Designing a minibinder against Mycoplasma thymidylate kinase

The target is thymidylate kinase from Mycoplasma: MFIVIEGIDNSGKTTLINFLKNVLIDNPLILKKFSKVCFTSEPYGPKGETTKFIEISKAIFSKEYSISAETESLLFLAARNENLEIFIRPKLKENSLIICDRYFLSTLAYQAYLKKVDFNWLNLNMNFISNQLTPDLIFVIGITKEDWKRNINNKKKQKQLNKLDCLSYSFEELIEAYDWASKKLQEAGENIVSIPNSLSLLEKSNFIISKILDLSIK

The starting binder has this sequence: MREDYEAKAEVELEGKNSIMFLVESSRPLTDEELIEVLREYIGDRYDVDFENSEVFPEEDGVYYVAVPRR

Backbone model:
């Protein structure tokens, strides 16, 4: 089963995924249904010795040079292709539950909506790489503007570098991009599920598990 | 340390590999203070590795803490 977790930058997605790891590895219903529980992310790939993902990620996030939005899109898709070929496809053949941190929605929201890469060009390349493999569920994490600002402020305090505050997009722009991308994927038949921000980490994890188990019965 | 705050802990999930605790406190706690609260709460009931604990802040004074079993 291929599950994706999506959310805007600073939405607490990384914290939820790390929390979910602790809940999933000990869930008896999950362990009865799936042989393994596996985690990966974009563009970083699965944990371990994955030098190619490190080099691709360095090119995407370099502070030493800039790249075009189209080049950035192709680098993200290169990381996606490797993640599919070396990890996701093999693990799916082994009756694995795969949790992927970012996928289609992130590409559409950031590259198509915010960076204005041509949608048809981007969608054609995404569909070619996915080769009819789509997520079984796409979870989208909600966040309030207040909590989003709090997360950013906590990062600034930890870095002690207030003068290097480089926010690329407003909260409103990020929400618009994600709403637009979600609509595009829903129109294409993708299963998008919103996670309420009002839920605790445990409640969010139990909500995700409930949806996974409901789908796995069918 | 306990003189300037109140805290309570409870077990949220008791797993084979780890135990998830909920800690609530009257003020924000450091990771060291959280582990101290859990050492007192746990006593001898569980054989756990506090050094590899993972802290998940929910909000100020509310924490989930995953503590690995030995």
């Amino acid at each position: 089963m291929f599950i994706v977790i999506e959310g805007i930058d600073n939405s607490g997605k990384t914290t939820l995924i790390n929390f979910l790891k602790n809940v999933l590895i000990d869930n008896p219903l999950i362990l009865k249904k799936f042989s393994k529980v596996c985690f990966t992310s974009e563009p970083y790939g699965p944990k371990g010795e994955t030098t190619k993902f490190i080099e691709i990620s360095k090119a995407i996030f370099s502070k030493e040079y800039s790249i075009s939005a189209e080049t950035e899109s192709l680098l993200f898709l290169a990381a996606r292709n490797e993640n599919l070929e070396i990890f996701i496809r093999p693990k799916l053949k082994e009756n694995s539950l795969i949790i992927c941190d970012r996928y289609f929605l992130s590409t559409l929201a950031y590259q198509a909506y915010l960076k204005k890469v041509d949608f048809n060009w981007l969608n054609l390349n995404m569909n070619f790489i996915s080769n009819q493999l789509t997520p079984d569920l796409i979870f989208v994490i909600g966040i309030t503007k207040e909590d989003w600002k709090r997360n950013i402020n906590n990062k600034k305090k930890q870095k002690q570098l207030n003068k290097l505050d480089c926010l690329s997009y407003s909260f409103e722009e990020l929400i618009e991009a994600y709403d637009w991308a979600s609509k595009k994927l829903q129109e294409a038949g993708e299963n998008i599920v919103s996670i309420p921000n009002s839920l605790s980490l445990l409640e969010k994890s139990n909500f995700i598990i409930s949806k996974i188990l409901d789908l796995s019965i069918k | 340390m306990r003189e300037d705050y109140e805290a309570k802990a409870e077990v949220e999930l008791e797993g084979k590999n780890s135990i998830m605790f909920l800690v609530e406190s009257s003020r924000p706690l450091t990771d060291e203070e959280l582990i101290e609260v859990l050492r007192e709460y746990i006593g001898d009931r569980y054989d756990v590795d506090f050094e590899n604990s993972e802290v998940f802040p929910e909000e100020d004074g509310v924490y989930y803490v995953a503590v690995p079993r030995r």

Every structure here is predicted, and every outcome comes from comparing modelled interfaces, so nothing has been measured.

Should Val23 to Ile, in the binder's second strand, be considered a gain-of-binding variant?

Result: No, predicted binding is about the same. Neither side chain keeps contact with the target. Elsewhere, the backbone of binder Lys16 gains a hydrogen bond to target Asp26, while binder Leu13 and Tyr64 lose touch with target Leu202 and Leu201, respectively. The starting binder remains the working design.

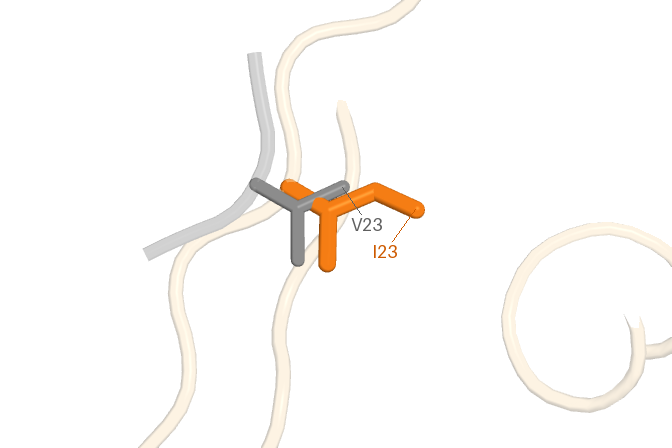
Val23 to Ile, with the old side chain gray and the new one orange; target residues, blue in close-ups, are too distant to appear here. The close-ups each come from a single predicted structure, whose polar contacts are dashed; the text counts only contacts that most of the models share.

Would Leu22 to Phe, Glu24 to Arg, Glu58 to Leu and Tyr64 to Phe leave the binder holding the target any differently?

Result: Yes, it is predicted to bind far more weakly, and the swaps are dropped. Binder positions 22 and 24 have no lasting target contact in the working design. Glu58, in the third strand, rests against target Ser200 and hydrogen bonds to the backbone of Leu201. Tyr64, in the fourth, lies against target Phe19, Leu201 and Leu202 and hydrogen bonds to Ser200. Leucine and phenylalanine side chains cannot make these bonds, which may explain the loss, but the variant cannot be placed reliably on the target.

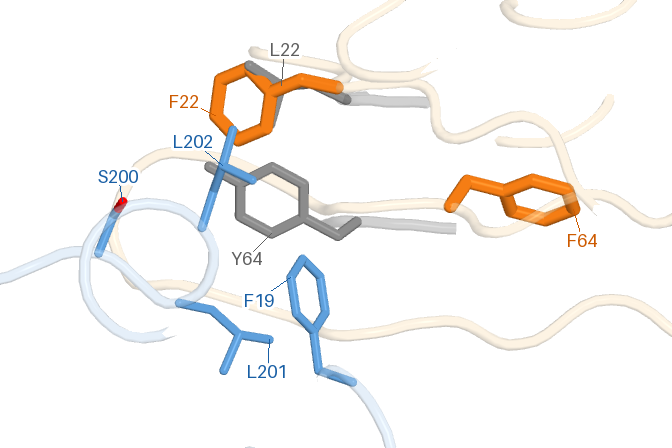
Tyr64 to Phe and Leu22 to Phe, with target Phe19, Ser200, Leu201 and Leu202.

Can the binder swaps Met20 to Leu, Pro57 to Ile and Glu58 to Met be regarded as beneficial for engaging the target?

Result: No, they are predicted to be highly detrimental and are not kept. Beforehand, Met20 in the second strand touches target Phe19, and Pro57 only grazes target Leu201. Afterward, no dependable binding arrangement emerges. Losing the Glu58 hydrogen bond is again a possible cause, though branched leucine might also fit Phe19 less well than flexible methionine.

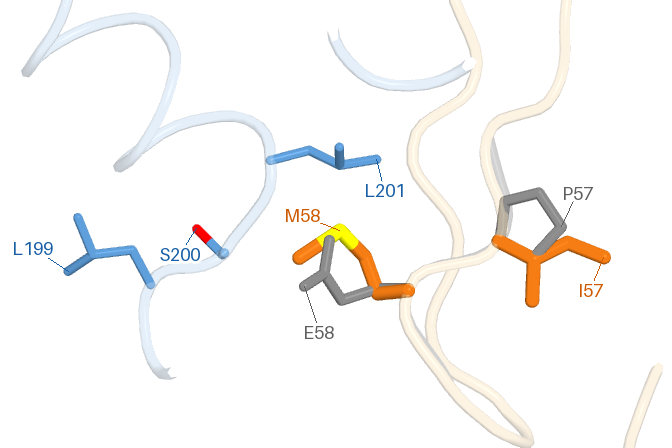
Glu58 to Met and Pro57 to Ile, overlaid on the earlier design's pose, with target Leu199, Ser200 and Leu201.

Does Glu12 to Lys, in the binder's first strand, make it a weaker binder?

Result: No, it is predicted to be a far stronger one and becomes the working design. Both side chains lie against target Leu202. The backbone of binder Lys16 gains a hydrogen bond to target Asp26, but that bond also appears with Val23 to Ile, without benefit. The contacts therefore do not explain the gain. A positive charge may simply suit these surroundings better than a negative one.

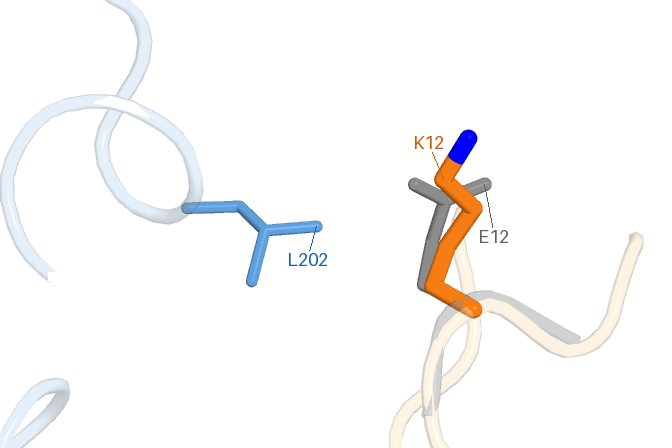
Glu12 to Lys, with target Leu202.

What is the binding outcome of Glu3 to Asp, Ile19 to Ala, Tyr46 to Phe and Glu58 to Leu in the binder?

Result: A large predicted reduction, so the working design stands. The variant's position on the target is uncertain. Of the replaced residues, only Glu58 has steady target contacts, making its bond to the Leu201 backbone a natural suspect. Shrinking Ile19 could also unsettle the binder's own fold.

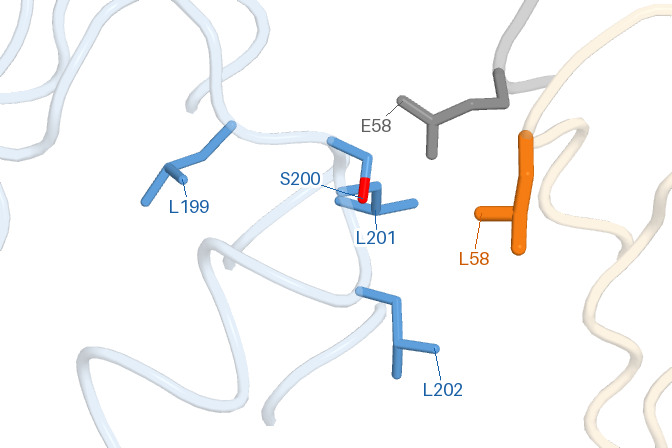
Glu58 to Leu, with target Leu199, Ser200, Leu201 and Leu202.

How would one characterise binding after the binder swaps Lys12 to Glu, Phe50 to Leu, Val62 to Ile and Ala66 to Val?

Result: Predicted binding is greatly impaired, and the variant is set aside. Position 12 still touches target Leu202, position 66 in the fourth strand still touches target Asn22, and positions 50 and 62 have no steady partner. However, binder Leu13 loses contact with Leu202, and binder Asn17 loses its hydrogen bonds to target Asp26. Undoing the favorable Lys12 swap probably contributes, although the other changes may too.

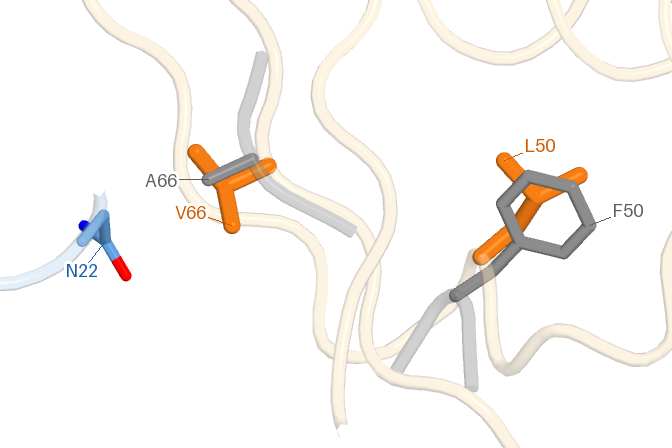
Ala66 to Val and Phe50 to Leu, with target Asn22.

Should a binder with Lys12 to Leu, Gly15 to Lys, Met20 to Trp and Tyr64 to Phe be considered a gain-of-binding variant?

Result: No, it shows a large loss of predicted binding and is discarded. It removes the charge beside target Leu202, enlarges a loop glycine that skims target Asp26, and alters Met20 and Tyr64, which both meet target Phe19. Bulky tryptophan might crowd that patch, but the modelled complex is too uncertain to show this.

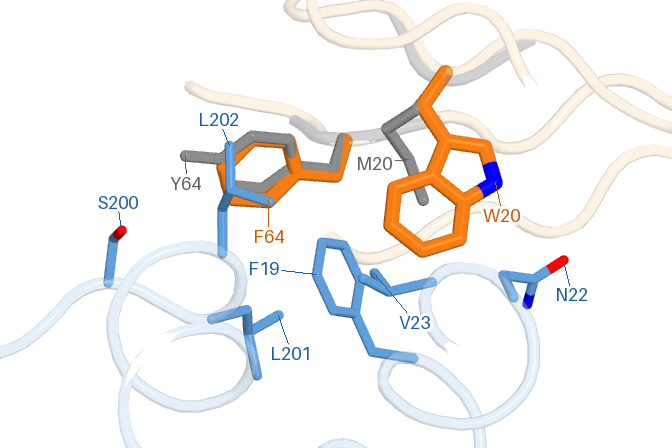
Tyr64 to Phe and Met20 to Trp, overlaid on the earlier pose, with target Phe19, Asn22, Val23, Ser200, Leu201 and Leu202.

Would Met20 to Trp, Phe56 to Asp and Ala66 to Arg make the binder bind any differently from the working design?

Result: Yes, far more weakly in the prediction, and none is retained. In the working design, Phe56 in the third strand covers target Asn18 and Phe19, while small Ala66 sits against target Asn22. The variant finds no convincing fit. Aspartate puts a charge where an aromatic ring was, and tryptophan and arginine add bulk, so any of the three could be responsible.

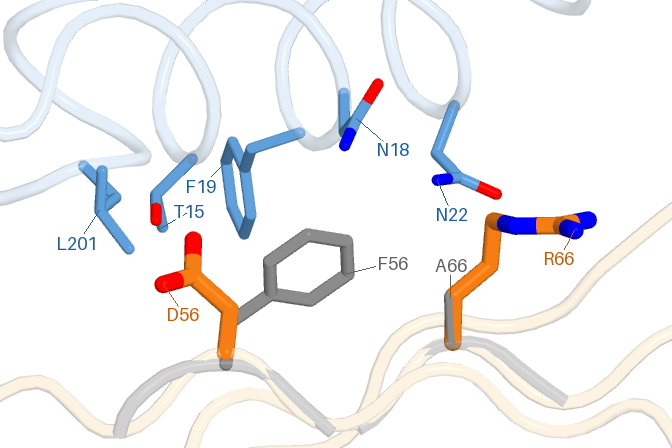
Phe56 to Asp and Ala66 to Arg, overlaid on the earlier pose, with target Thr15, Asn18, Phe19, Asn22 and Leu201.

Can Tyr41 to Ala, in the binder's first helix, be regarded as beneficial?

Result: No, it is predicted to be inconsequential, and the working design is unchanged. Neither residue steadily touches the target, which probably explains why the ring can be spared. Binder Phe56 picks up a contact with target Leu201, to no evident advantage.

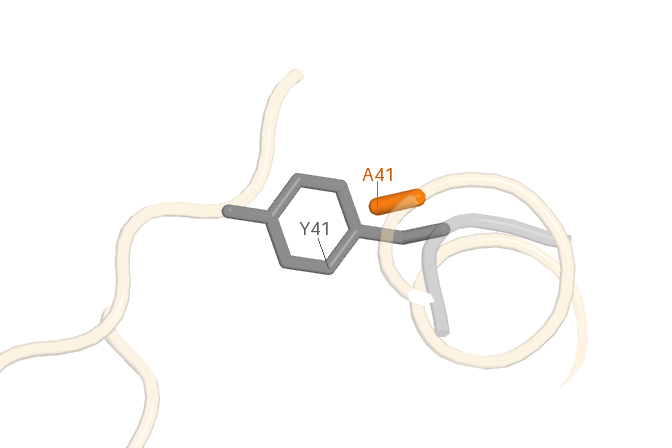
Tyr41 to Ala, with no target residue near enough to draw.

Do Glu54 to Ile, Phe56 to Tyr and Pro57 to Ala, all in the binder's third strand, make it a weaker binder?

Result: Yes, it is predicted to be far weaker, and the swaps are rejected. Isoleucine cannot reproduce the hydrogen bond from Glu54 to target Asn22. Tyrosine adds a hydroxyl to the ring beside target Asn18 and Phe19, and removing proline may loosen the backbone. With no trustworthy complex for the variant, these remain possibilities.

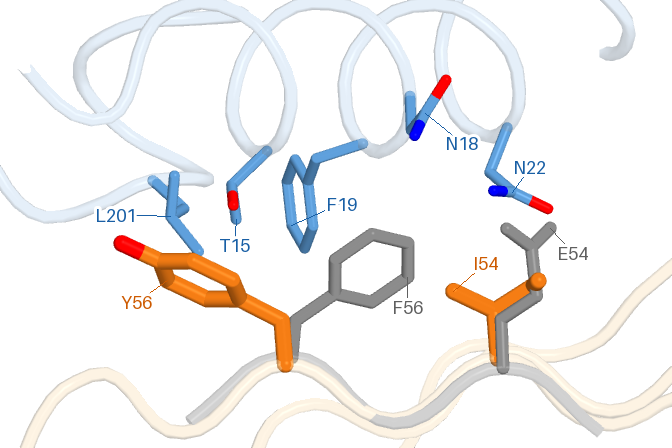
Phe56 to Tyr and Glu54 to Ile, overlaid on the earlier pose, with target Thr15, Asn18, Phe19, Asn22 and Leu201.

What is the binding outcome of Asn17 to Gln, Ser18 to Ile and Ile42 to Val in the binder?

Result: A predicted improvement, and all three enter the working design. Position 17, in a loop, and position 18, in the second strand, keep their backbone hydrogen bonds to target Asp26. The side-chain bond from Asn17 to Asp26 disappears, but both Gln17 and Ile18 now reach target Ile25. Covering this hydrophobic residue with larger side chains plausibly helps, although no swap is tested alone. Position 42, in the helix, has no steady target contact either way.

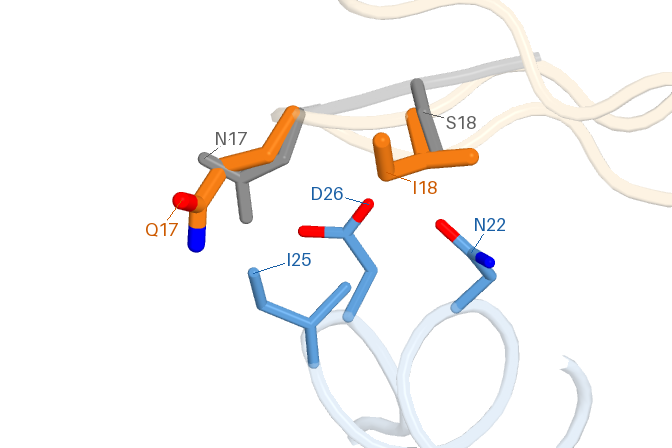
Asn17 to Gln and Ser18 to Ile, with target Asn22, Ile25 and Asp26.

How would one characterise binding after the binder swaps Val23 to Ile, Tyr41 to Ala, Ser53 to Ala and Glu59 to Ser?

Result: Predicted binding improves, and this becomes the working design. None of these positions holds a target contact before or after, so the contacts offer no explanation. The first two swaps are neutral alone in earlier designs, which suggests an indirect effect of the other two or of the combination.

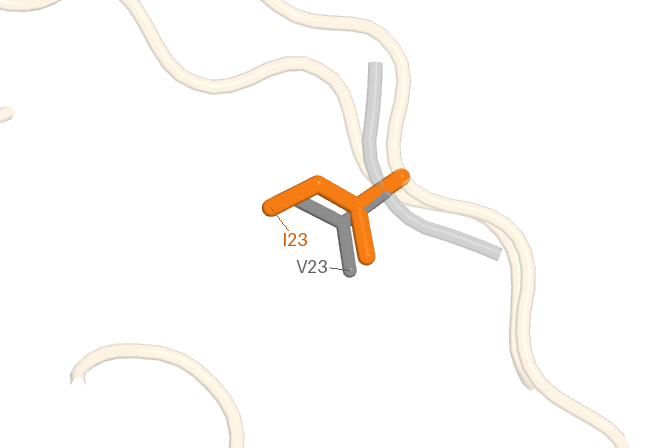
Val23 to Ile, with no target residue near enough to draw.

Should a binder with Lys16 to Arg, Phe56 to Asn and Tyr64 to Gln be considered a gain-of-binding variant?

Result: No, predicted binding falls sharply, and the working design stays. The variant has no well-defined placement. Lys16 bonds to target Asp26 through its backbone, which arginine could also do. The likelier problem is that smaller polar amides replace both aromatic rings against target Phe19, including the one that covers target Leu201 and Leu202.

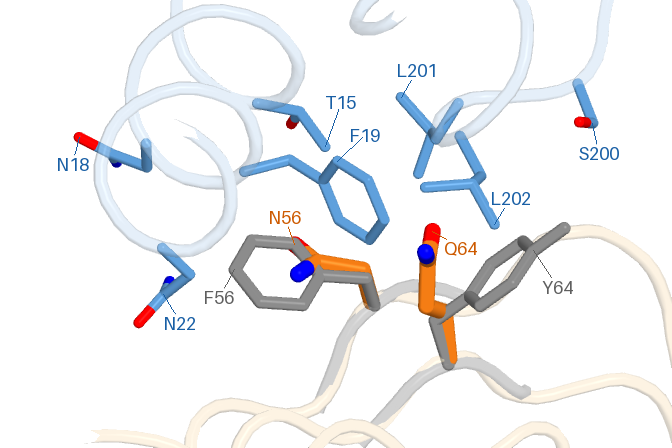
Tyr64 to Gln and Phe56 to Asn, overlaid on the earlier pose, with target residues including Asn18, Phe19, Ser200, Leu201 and Leu202.

Would Ile18 to Arg, Phe56 to Met and Glu58 to Asn leave the binder holding the target any differently?

Result: Yes, it is predicted to bind far more weakly, so these are not carried forward. Arg18 keeps the contacts of Ile18 and adds a hydrogen bond to target Asn22. Met56 still meets target Asn18 and Phe19 and also reaches Thr15. Asn58 lies against target Ser200 and Leu201 and keeps the bond to the Leu201 backbone. Binder Tyr64, however, loses its hydrogen bond to Ser200. That loss, or the missing ring or negative charge, may outweigh the added contacts.

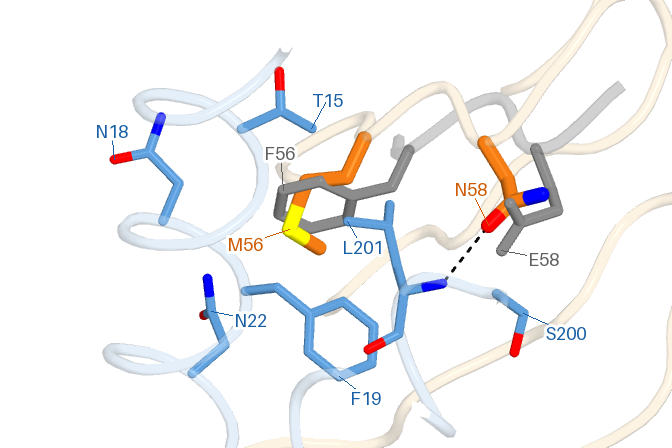
Phe56 to Met and Glu58 to Asn, with target Thr15, Asn18, Phe19, Asn22, Ser200 and Leu201.

Can the binder swap Glu58 to Met, on its own, be regarded as beneficial?

Result: No, it is predicted to be highly detrimental, and Glu58 stays. Methionine touches target Leu201 but gives up the bond to its backbone and the contact with Ser200. Binder Tyr64 also loses its bond to Ser200 and its contact with Leu201. This single swap suggests that the glutamate both anchors the target loop and helps keep Tyr64 engaged.

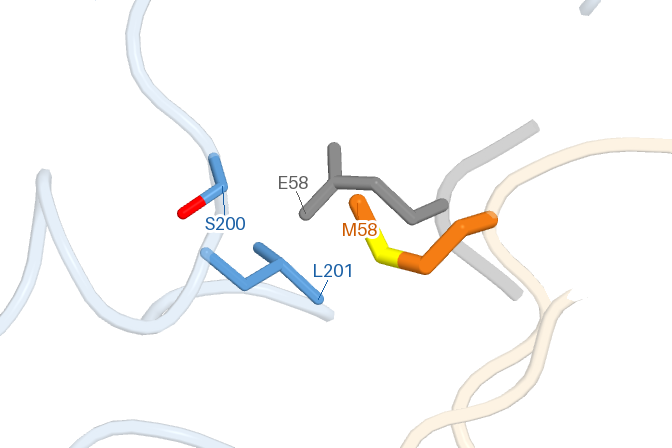
Glu58 to Met, with target Ser200 and Leu201.

The best design overall, predicted to bind far better than the start, carries Glu12 to Lys, Asn17 to Gln, Ser18 to Ile, Val23 to Ile, Tyr41 to Ala, Ile42 to Val, Ser53 to Ala and Glu59 to Ser. Its interface is modelled with confidence, and its sequence is: MREDYEAKAEVKLEGKQIIMFLIESSRPLTDEELIEVLREAVGDRYDVDFENAEVFPESDGVYYVAVPRR

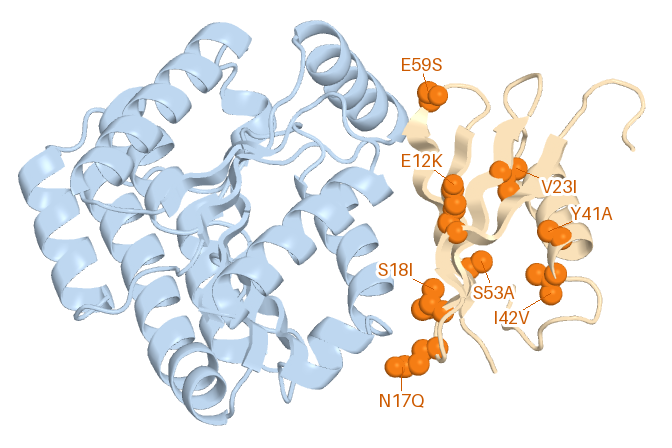
The final complex, with the target pale blue, the binder pale orange and side chains that differ from the start as orange spheres.

What does this target want from a binder?

The predictions most clearly favor lysine over glutamate at binder position 12, beside target Leu202, and glutamate at 58, bonding to the backbone of target Leu201. Single swaps support both. On the evidence of combined swaps, they also favor Met20 and the aromatic Phe56 and Tyr64 around target Phe19, and Gln17 and hydrophobic Ile18 against target Ile25. The binder backbone at 16 to 18 bonds to target Asp26, Leu13 covers target Val23 and Leu202, and polar Glu54 and small Ala66 meet target Asn22.

The predictions disfavor nonpolar residues at binder position 58. Less certainly, they disfavor replacing Phe56 or Tyr64, even with another aromatic residue, removing the polar group at 54, or adding bulk at 20 or 66. Extra contacts alone do not ensure better predicted binding.